# Side-chain replacements at the interface between an antibody Fv and a DUF3240 domain-containing protein

## The target site and the starting design

The most distinctive feature of the site was a single arginine on a helix of the target, a positive charge that the light chain of the binder met with two acids. The target was a DUF3240 domain-containing protein from Gammaproteobacteria, and the binder was an antibody Fv made of a heavy and a light variable domain. Every effect reported here rests on how a structure prediction model scored the interface, so structures and outcomes alike were computed, not measured.

Target sequence: MIPNALMLSLIARQSLEGELVDQLSELADYPLFLVSNVRGHNDTHHGLSVAEQVEGTAPLIRLSLFTDEPTANRIIDHLRANFRNAGIRWWRIPLATGMID

Starting binder, heavy then light variable domain: VH: DVQLQESGPSLVKPSQTLSLTCSVTGDSITSRAWSWIRKFPGNRLEYMGFVSRSGSTYYNPSLKSRISITRDTSKNQYYLDLNSVTTEDTATYYCANVKGQYWGQGTLVTVSA VL: DIVLTQSPATLSVTPGNSVSLSCRASQSVAEFLHWYQQKSHESPRLLIKYASERLSGIPSRFSGSGSGTDFTLSINSVETEDFGMYFCQQSIRTISTFGGGTKLEIK

Folding the sequences together gives this model.
């Protein structure tokens, strides 16, 4: 049981996966990163280009890890400093977690 | 226990390539990110660059056209190549992990005609 | 580049007294500020990571504080083995920078 555990999740462009894993590994002491390919829709009724209509979505990933509050705060501070305006969305969820041994 | 040791020439002529080796024992070269750092006469430290755990390289912009960091997993070593050196590159060169927990002993490299 | 300015450049102290070393960043580094000690003919030794987290094996007389742009390394009751150079390092950017150092010497 990890007390006060949380899951930190990011939505980011797929092209950033390598940089995010590389840089965040040092901050979180090489955790298991869970990566999913996701499709993000920008459902607006105005301004859609022909390319946006053809693509339908941008290629995104959801990158998640289990961590604690101090480490999550460092990750968010790091993202603000190094990935400003990169379109990264984050959230965290307090939870109970553990390993099945 | 993790140990690092630099090796290479102590004297390099201007315009040549400075090449150093860091030998790592006690851990796999692919389990951490590894850096090169140098200390100039006068105690100024400069972070030169690193190779990440995945093998990606990251370089100080001031050196980007001249620096190359590579690794050889079969020898458990990583390397620094610094091209076109001048006397201003005279320094003590250290290998270290990116977190700064483990450092080599340092090797003085003098660039002189 | 993020410039780290350490002051004073030299600090003379009688063993047993306490000192504070300053590191100021040209822009916020949040908590990504680390302190190293380097004695003559030795490699740097990491003392404090993330502004205030002392590494295992580092004497409790060493402490760090600060965030953002202003950081302090405090040494309570300086001992003779503490004399040497002290450097701060920021790691908020992918490529780190170091301060110019403070020399701690016997008064």
């Amino acid at each position: 049981m990890i007390p006060n555990a949380l899951m930190l999740s990011l939505i980011a462009r797929q092209s950033l996966e390598g940089e995010l894993v590389d840089q965040l590994s040092e901050l979180a002491d090489y955790p298991l990163f869970l990566v999913s390919n996701v499709r993000g829709h920008n459902d607006t009724h105005h301004g859609l280009s022909v390319a946006e209509q053809v693509e339908g979505t941008a290629p995104l990933i959801r990158l998640s890890l289990f961590t604690d509050e101090p480490t999550a705060n460092r990750i968010i501070d790091h993202l603000r400093a190094n990935f400003r305006n990169a379109g990264i969305r984050w959230w965290r969820i307090p939870l109970a977690t553990g390993m099945i041994d | 226990d993790v140990q690092l040791q630099e090796s290479g020439p102590s004297l390099v002529k201007p315009s040549q390539t400075l090449s150093l080796t860091c030998s790592v024992t006690g851990d796999s070269i692919t389990s951490r990110a590894w850096s090169w750092i140098r200390k100039f006469p006068g105690n100024r430290l400069e972070y030169m660059g690193f190779v990440s755990r995945s093998g990606s390289t990251y370089y100080n912009p001031s050196l980007k056209s001249r620096i190359s960091i590579t690794r050889d997993t079969s020898k458990n070593q990583y390397y620094l190549d610094l091209n076109s050196v001048t006397t201003e590159d005279t320094a003590t060169y250290y290998c270290a992990n990116v977190k700064g927990q483990y450092w080599g002993q340092g090797t003085l490299v003098t660039v002189s005609a | 580049d993020i410039v780290l300015t350490q002051s004073p450049a030299t600090l003379s102290v009688t063993p047993g007294n306490s000192v504070s070393l300053s590191c100021r960043a040209s822009q916020s580094v949040a908590e990504f500020l680390h302190w190293y000690q380097q004695k003559s003919h030795e490699s740097p030794r990491l003392l404090i990571k993330y502004a205030s987290e002392r590494l295992s094996g580092i004497p409790s007389r060493f402490s760090g504080s600060g965030s953002g742009t202003d950081f302090t390394l405090s040494i309570n009751s300086v001992e003779t083995e503490d004399f040497g150079m002290y450097f701060c390092q920021q790691s908020i950017r992918t490529i780190s920078t170091f301060g110019g150092g403070t020399k701690l010497e016997i008064k």

Binder residues carry the prefix H: or L: for their chain, target residues carry none, and numbering is sequential along each chain shown. The distinctive arginine was Arg74. In the starting model it formed salt bridges with L:Glu31 and L:Glu53, while L:Phe32 and L:Tyr50 packed against it. L:Ile92 lay on Ala81. The heavy chain covered a second patch, where H:Ser52, H:Ser54, H:Ser56 and H:Tyr58 hydrogen-bonded to Asp22, H:Lys99 formed a salt bridge with Asp29, and H:Arg53 packed on Tyr30. Each mutant below carried one replacement and was compared with the parent, the best design up to that point.

## Heavy-chain CDR2 and light-chain CDR3

Upon H:serine 56 to threonine, the complex with the target was predicted to form as readily as the parent's. H:Ser56, in CDR2, hydrogen-bonded to Asp22, and H:Thr56 did the same. Threonine keeps the hydroxyl of serine, which probably explains the tolerance. Two contacts elsewhere were lost, the backbone hydrogen bond from H:Ala33 to Tyr30 and the packing of H:Val98 on Glu26. The parent stayed as it was.

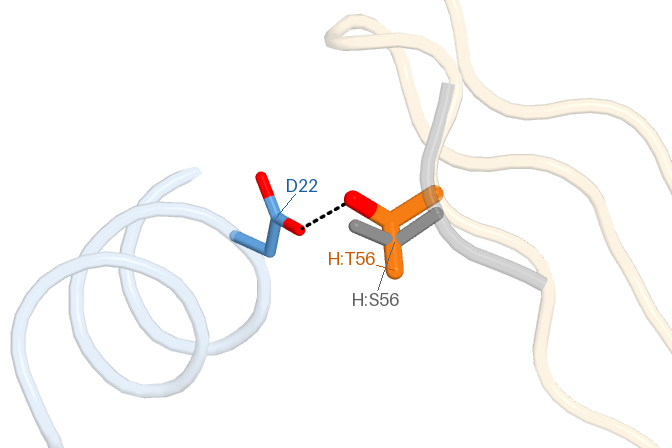
H:serine 56 to threonine beside target Asp22, with the old side chain in gray, the new one in orange and the target residue in blue. Each close-up shows one of several predicted models, with close polar atoms joined by dashes; the text goes by what most predictions agree on, which may be fewer bonds.

The affinity annotation for L:threonine 94 to isoleucine was a predicted improvement over the parent. In CDR3, L:Thr94 had hydrogen-bonded to Gln23. L:Ile94 packed on Gln23 instead, and its backbone hydrogen-bonded to Asn82. The larger, apolar side chain may have covered this surface better than the small polar one, even though L:Glu31 no longer packed on Arg74. The replacement was carried into the parent.

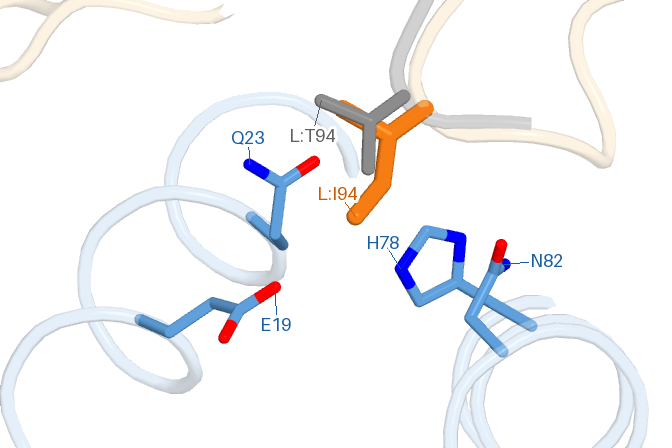
L:threonine 94 to isoleucine, with target residues Glu19, Gln23, His78 and Asn82.

## Light-chain CDR1

L:phenylalanine 32 to tyrosine was predicted to be a loss for binding. L:Phe32 packed on Leu27 and Arg74. L:Tyr32 kept both contacts and added a side-chain hydrogen bond to the backbone of Arg74, so the local contacts did not explain the decline. On the heavy chain, H:Ser52 stopped packing on Asp22 and the salt bridge between H:Lys99 and Asp29 disappeared, which may have contributed. The parent kept its phenylalanine.

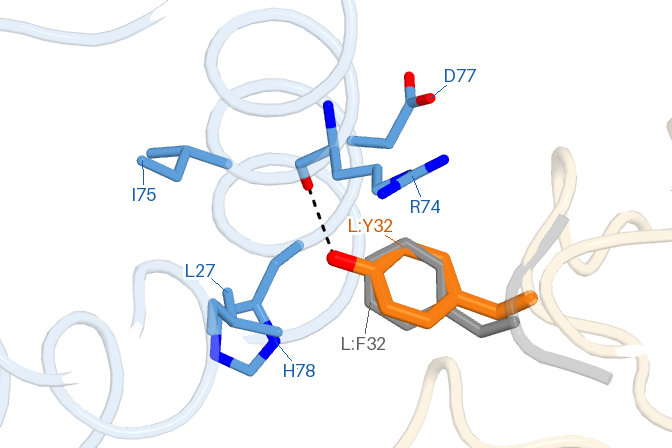
L:phenylalanine 32 to tyrosine, with target residues Leu27, Arg74, Ile75, Asp77 and His78.

For L:phenylalanine 32 to valine, predicted binding deteriorated versus the parent. Where L:Phe32 had packed on Leu27 and Arg74, L:Val32 made only slight contact with either. Valine is smaller and has no aromatic ring, so it probably left much of that surface uncovered. The replacement was dropped.

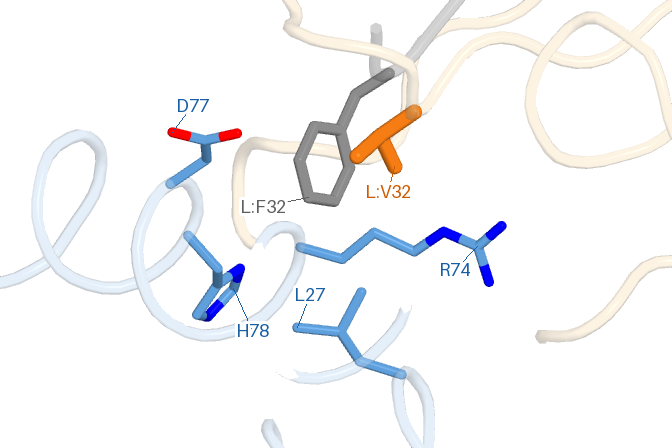
L:phenylalanine 32 to valine, with target residues Leu27, Arg74, Asp77 and His78.

After L:glutamate 31 to aspartate, the binder was predicted to hold on to the target more tightly than the parent did. L:Glu31 had paired with Arg74 in the starting model, but in the current parent it made no steady contact with the target. L:Asp31, with the same negative charge on a shorter side chain, packed on Arg74 and formed a salt bridge with it. That restored charge pairing is the likely source of the gain. L:Asp31 joined L:Ile94 in the parent.

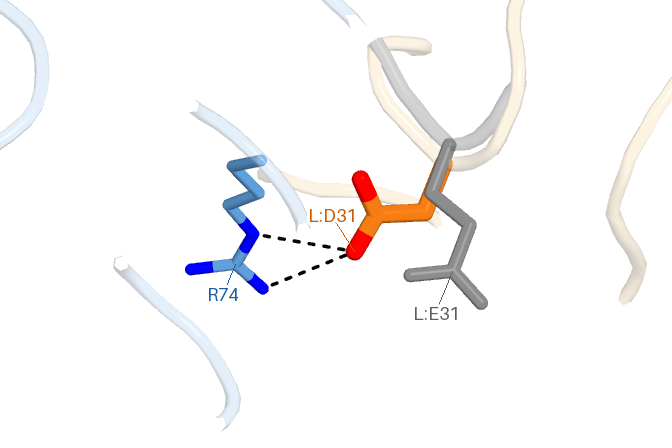
L:glutamate 31 to aspartate beside target Arg74.

## Heavy-chain CDR2 and CDR1

Under H:threonine 57 to alanine, binding to the target was predicted to be unaffected. Neither H:Thr57 nor H:Ala57, in CDR2, made steady contact with the target, so trimming the side chain probably had little to disturb. The neighboring H:Ser56 did lose its hydrogen bond to Asp22, without a visible penalty. The parent was unchanged.

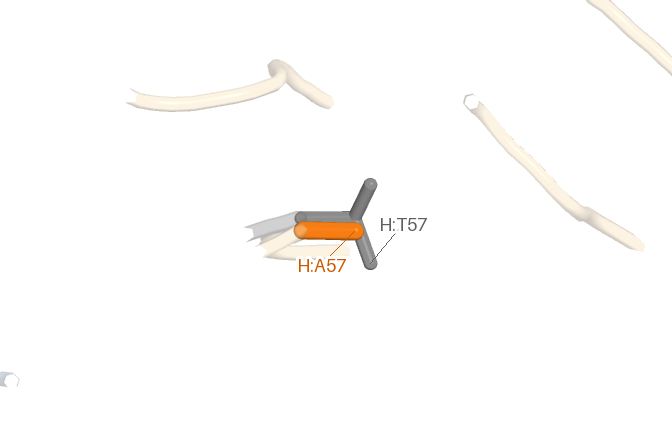
H:threonine 57 to alanine, where no target residue lies close enough to be drawn.

Upon H:arginine 53 to lysine, the complex was predicted to form as readily as before. H:Arg53, also in CDR2, packed on Tyr30. H:Lys53 left that ring and made only glancing contact with Ser25 and Glu26. The packing on Tyr30 therefore seemed to contribute little to the prediction. The parent retained its arginine.

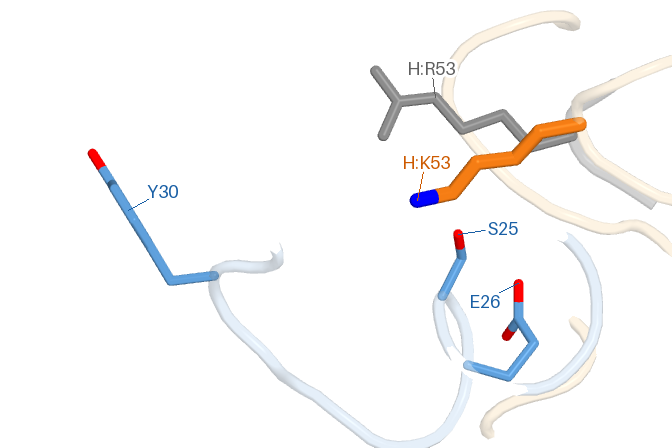
H:arginine 53 to lysine, with target residues Ser25, Glu26 and Tyr30.

The affinity annotation for H:serine 31 to alanine was no predicted departure from the parent. H:Ser31, in CDR1, only grazed Tyr30, and H:Ala31 did likewise. With so little contact at stake, removing the hydroxyl probably cost nothing. The serine stayed.

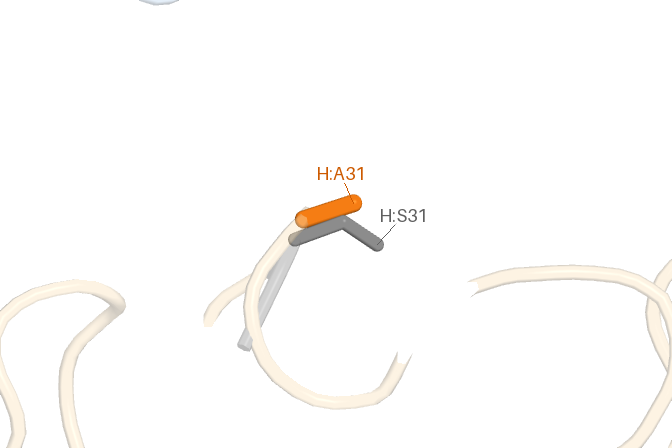
H:serine 31 to alanine, where no target residue lies close enough to be drawn.

H:serine 56 to tyrosine was predicted to be binding-neutral. The hydrogen bond from H:Ser56 to Asp22 gave way to packing of H:Tyr56 on Gly18 and Asp22. Neighbors shifted as well. H:Ser52 packed on Glu26 instead of Asp22, H:Tyr58 on Gln23 instead of Glu19, and the backbone of H:Arg53 hydrogen-bonded to Glu26, while H:Lys99 lost its salt bridge with Asp29. These gains and losses may have offset one another. The parent was not altered.

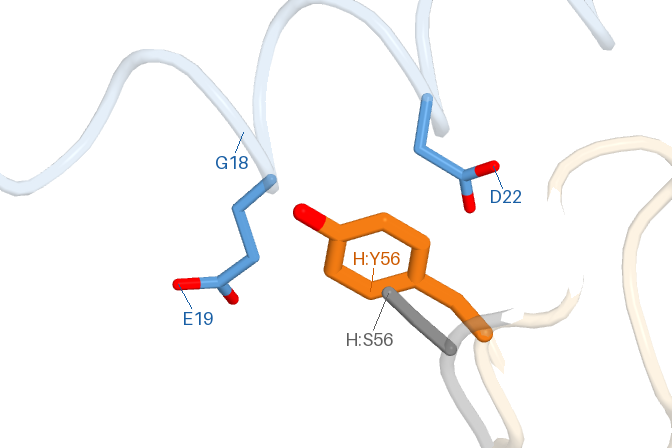
H:serine 56 to tyrosine, with target residues Gly18, Glu19 and Asp22.

## Light-chain CDR3 and heavy-chain CDR2, revisited

For L:isoleucine 92 to histidine, predicted binding deteriorated versus the parent. In CDR3, L:Ile92 packed on Asp77 and Ala81, and its backbone hydrogen-bonded to His78 and Asn82. L:His92 kept the packing on Ala81 and the backbone bond to Asn82 but lost the other two contacts. A polar ring was probably a poorer match for Ala81 than the apolar isoleucine. The parent kept L:Ile92.

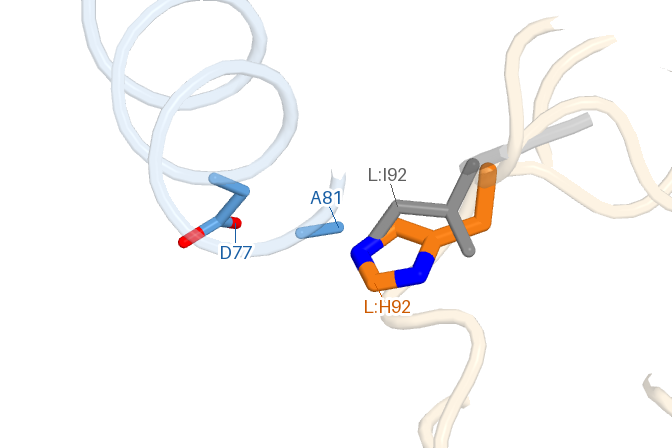
L:isoleucine 92 to histidine, with target residues Asp77 and Ala81.

After H:arginine 53 to proline, the binder was predicted to hold on to the target about as tightly as the parent did. H:Pro53 packed on Tyr30, as H:Arg53 had. Proline has no charge, so a positive charge at this position was apparently dispensable. The replacement was not adopted.

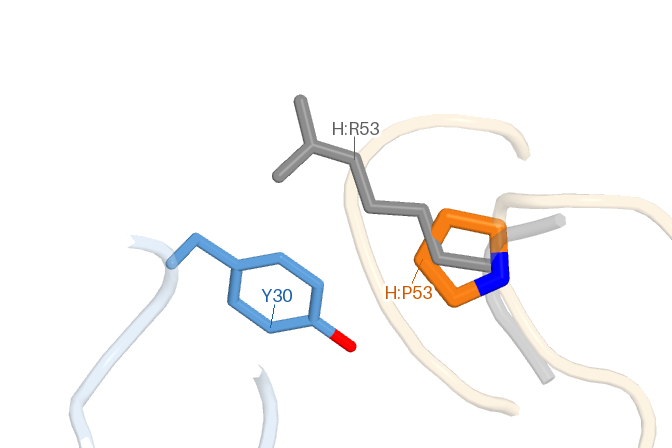
H:arginine 53 to proline beside target Tyr30.

Under H:arginine 53 to methionine, predicted binding was again unaffected. H:Met53 also packed on Tyr30. Like proline, methionine is uncharged, which fits the inference that the charge mattered little here. H:Arg53 remained in the parent.

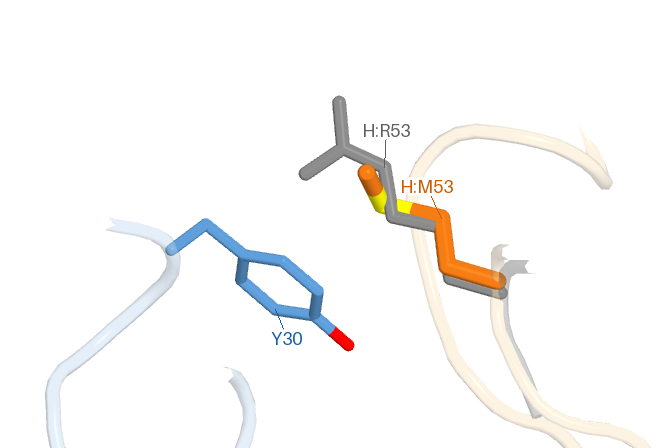
H:arginine 53 to methionine beside target Tyr30.

## The CDR1 loops of both chains

Upon L:aspartate 31 to leucine, the complex was predicted to form less readily than the parent's. L:Asp31 packed on Arg74 and formed a salt bridge with it, whereas L:Leu31 had no steady contact with the target. Leucine carries no charge to pair with arginine, the likeliest reason for the decline. Contacts also disappeared elsewhere: H:Tyr58 with Glu19, L:Ile92 with Asp77, and the backbone hydrogen bond from L:Ile94 to Asn82. The aspartate was kept.

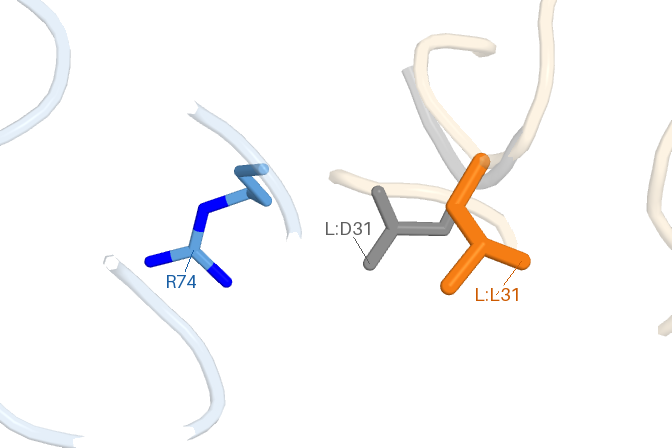
L:aspartate 31 to leucine beside target Arg74.

The affinity annotation for H:arginine 32 to threonine was no predicted departure from the parent. H:Arg32 had only brushed Tyr30. H:Thr32 packed on that residue and hydrogen-bonded to both Tyr30 and Glu26, and the backbone of H:Ala33 gained a hydrogen bond to Glu26. The contacts did not explain why these additions brought no predicted benefit. The parent stood.

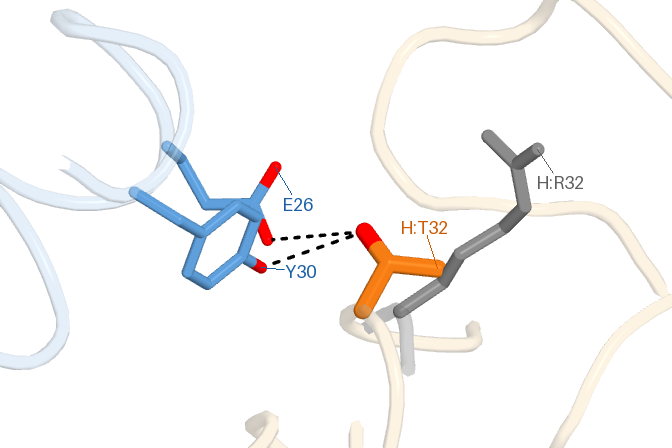
H:arginine 32 to threonine, with target residues Glu26 and Tyr30.

H:serine 31 to threonine was predicted to be binding-neutral. Both side chains touched Tyr30 only lightly. The added methyl group was probably too small a change to matter at such a marginal contact. The serine was retained.

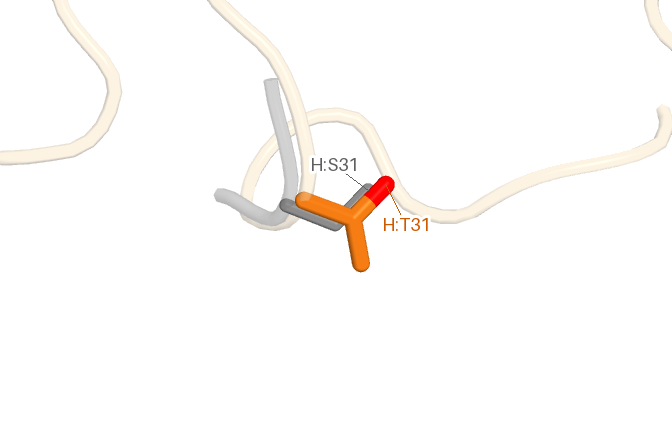
H:serine 31 to threonine, where no target residue lies close enough to be drawn.

For H:isoleucine 29 to valine, predicted binding held steady versus the parent. Neither residue made steady contact with the target, and the two are similar apolar side chains, so little change would be expected. The parent kept H:Ile29.

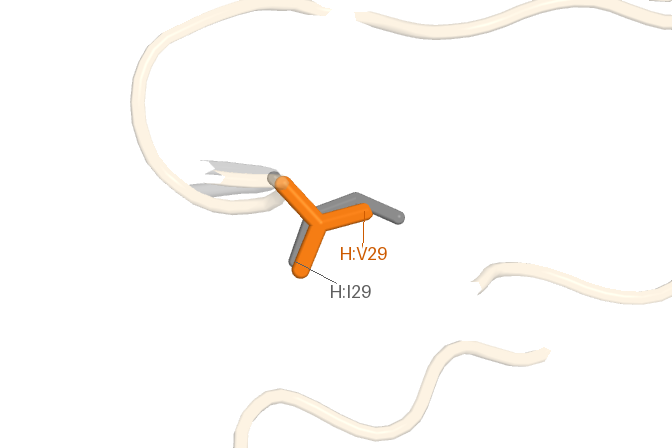
H:isoleucine 29 to valine, where no target residue lies close enough to be drawn.

After L:alanine 30 to proline, the binder was predicted to hold on to the target about as tightly as the parent did. L:Ala30 and L:Pro30 both packed on Asp77, and L:Phe32 gained packing on the same residue. The preserved local contact probably accounts for the neutral result. The alanine remained.

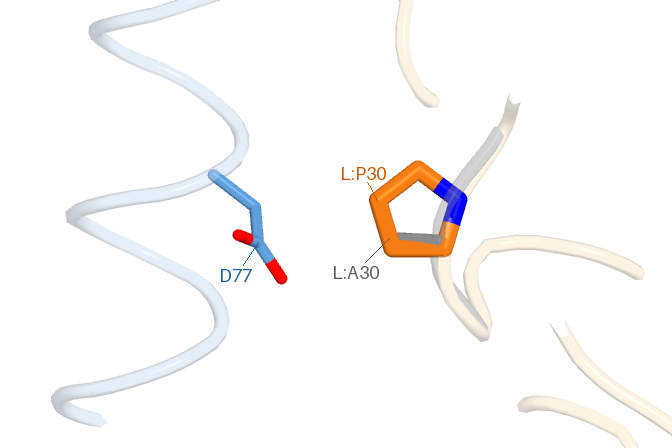
L:alanine 30 to proline beside target Asp77.

The best design overall was therefore the starting Fv with L:threonine 94 to isoleucine and L:glutamate 31 to aspartate. It was predicted to bind better than the starting design, through an interface modelled with moderate confidence.

Final design, heavy then light variable domain: VH: DVQLQESGPSLVKPSQTLSLTCSVTGDSITSRAWSWIRKFPGNRLEYMGFVSRSGSTYYNPSLKSRISITRDTSKNQYYLDLNSVTTEDTATYYCANVKGQYWGQGTLVTVSA VL: DIVLTQSPATLSVTPGNSVSLSCRASQSVADFLHWYQQKSHESPRLLIKYASERLSGIPSRFSGSGSGTDFTLSINSVETEDFGMYFCQQSIRIISTFGGGTKLEIK

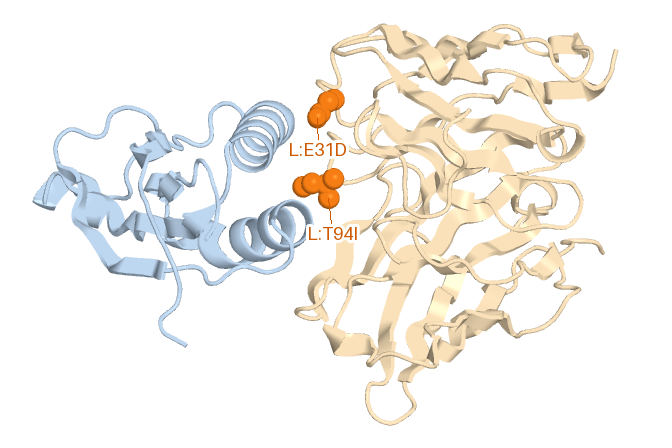
The whole final complex, with the target in pale blue, the binder in pale orange, and L:Asp31 and L:Ile94 as orange spheres.

## What this target wants from a binder

The predictions favored a light chain that answered Arg74 with negative charge. At L:31 a short acid was preferred: aspartate ranked above glutamate, and leucine, which cannot form a salt bridge, ranked below aspartate. L:Glu53 also paired with Arg74 in the final model, but it was never varied, so its importance is only inferred.

Beside that charge, the site favored apolar and aromatic cover. Phenylalanine was preferred at L:32, where valine was probably too small and tyrosine fared worse for reasons the contacts left unclear. Isoleucine was preferred to histidine at L:92 and to threonine at L:94. Polar replacements at these three light-chain positions are best avoided, as are small ones at L:32.

The heavy chain was more forgiving where it was tested. Around Asp22, H:56 accepted serine, threonine or tyrosine, so no single contact there appeared essential. H:53 accepted arginine, lysine, proline or methionine beside Tyr30, and the replacements tried at H:29, H:31, H:32 and H:57 were neutral, as was proline at L:30. H:Lys99, which met Asp29 and Glu26, was not varied, and keeping its positive charge near those acids is a reasonable precaution rather than a tested rule. Added contacts alone were no guarantee of a better prediction, as H:32 showed.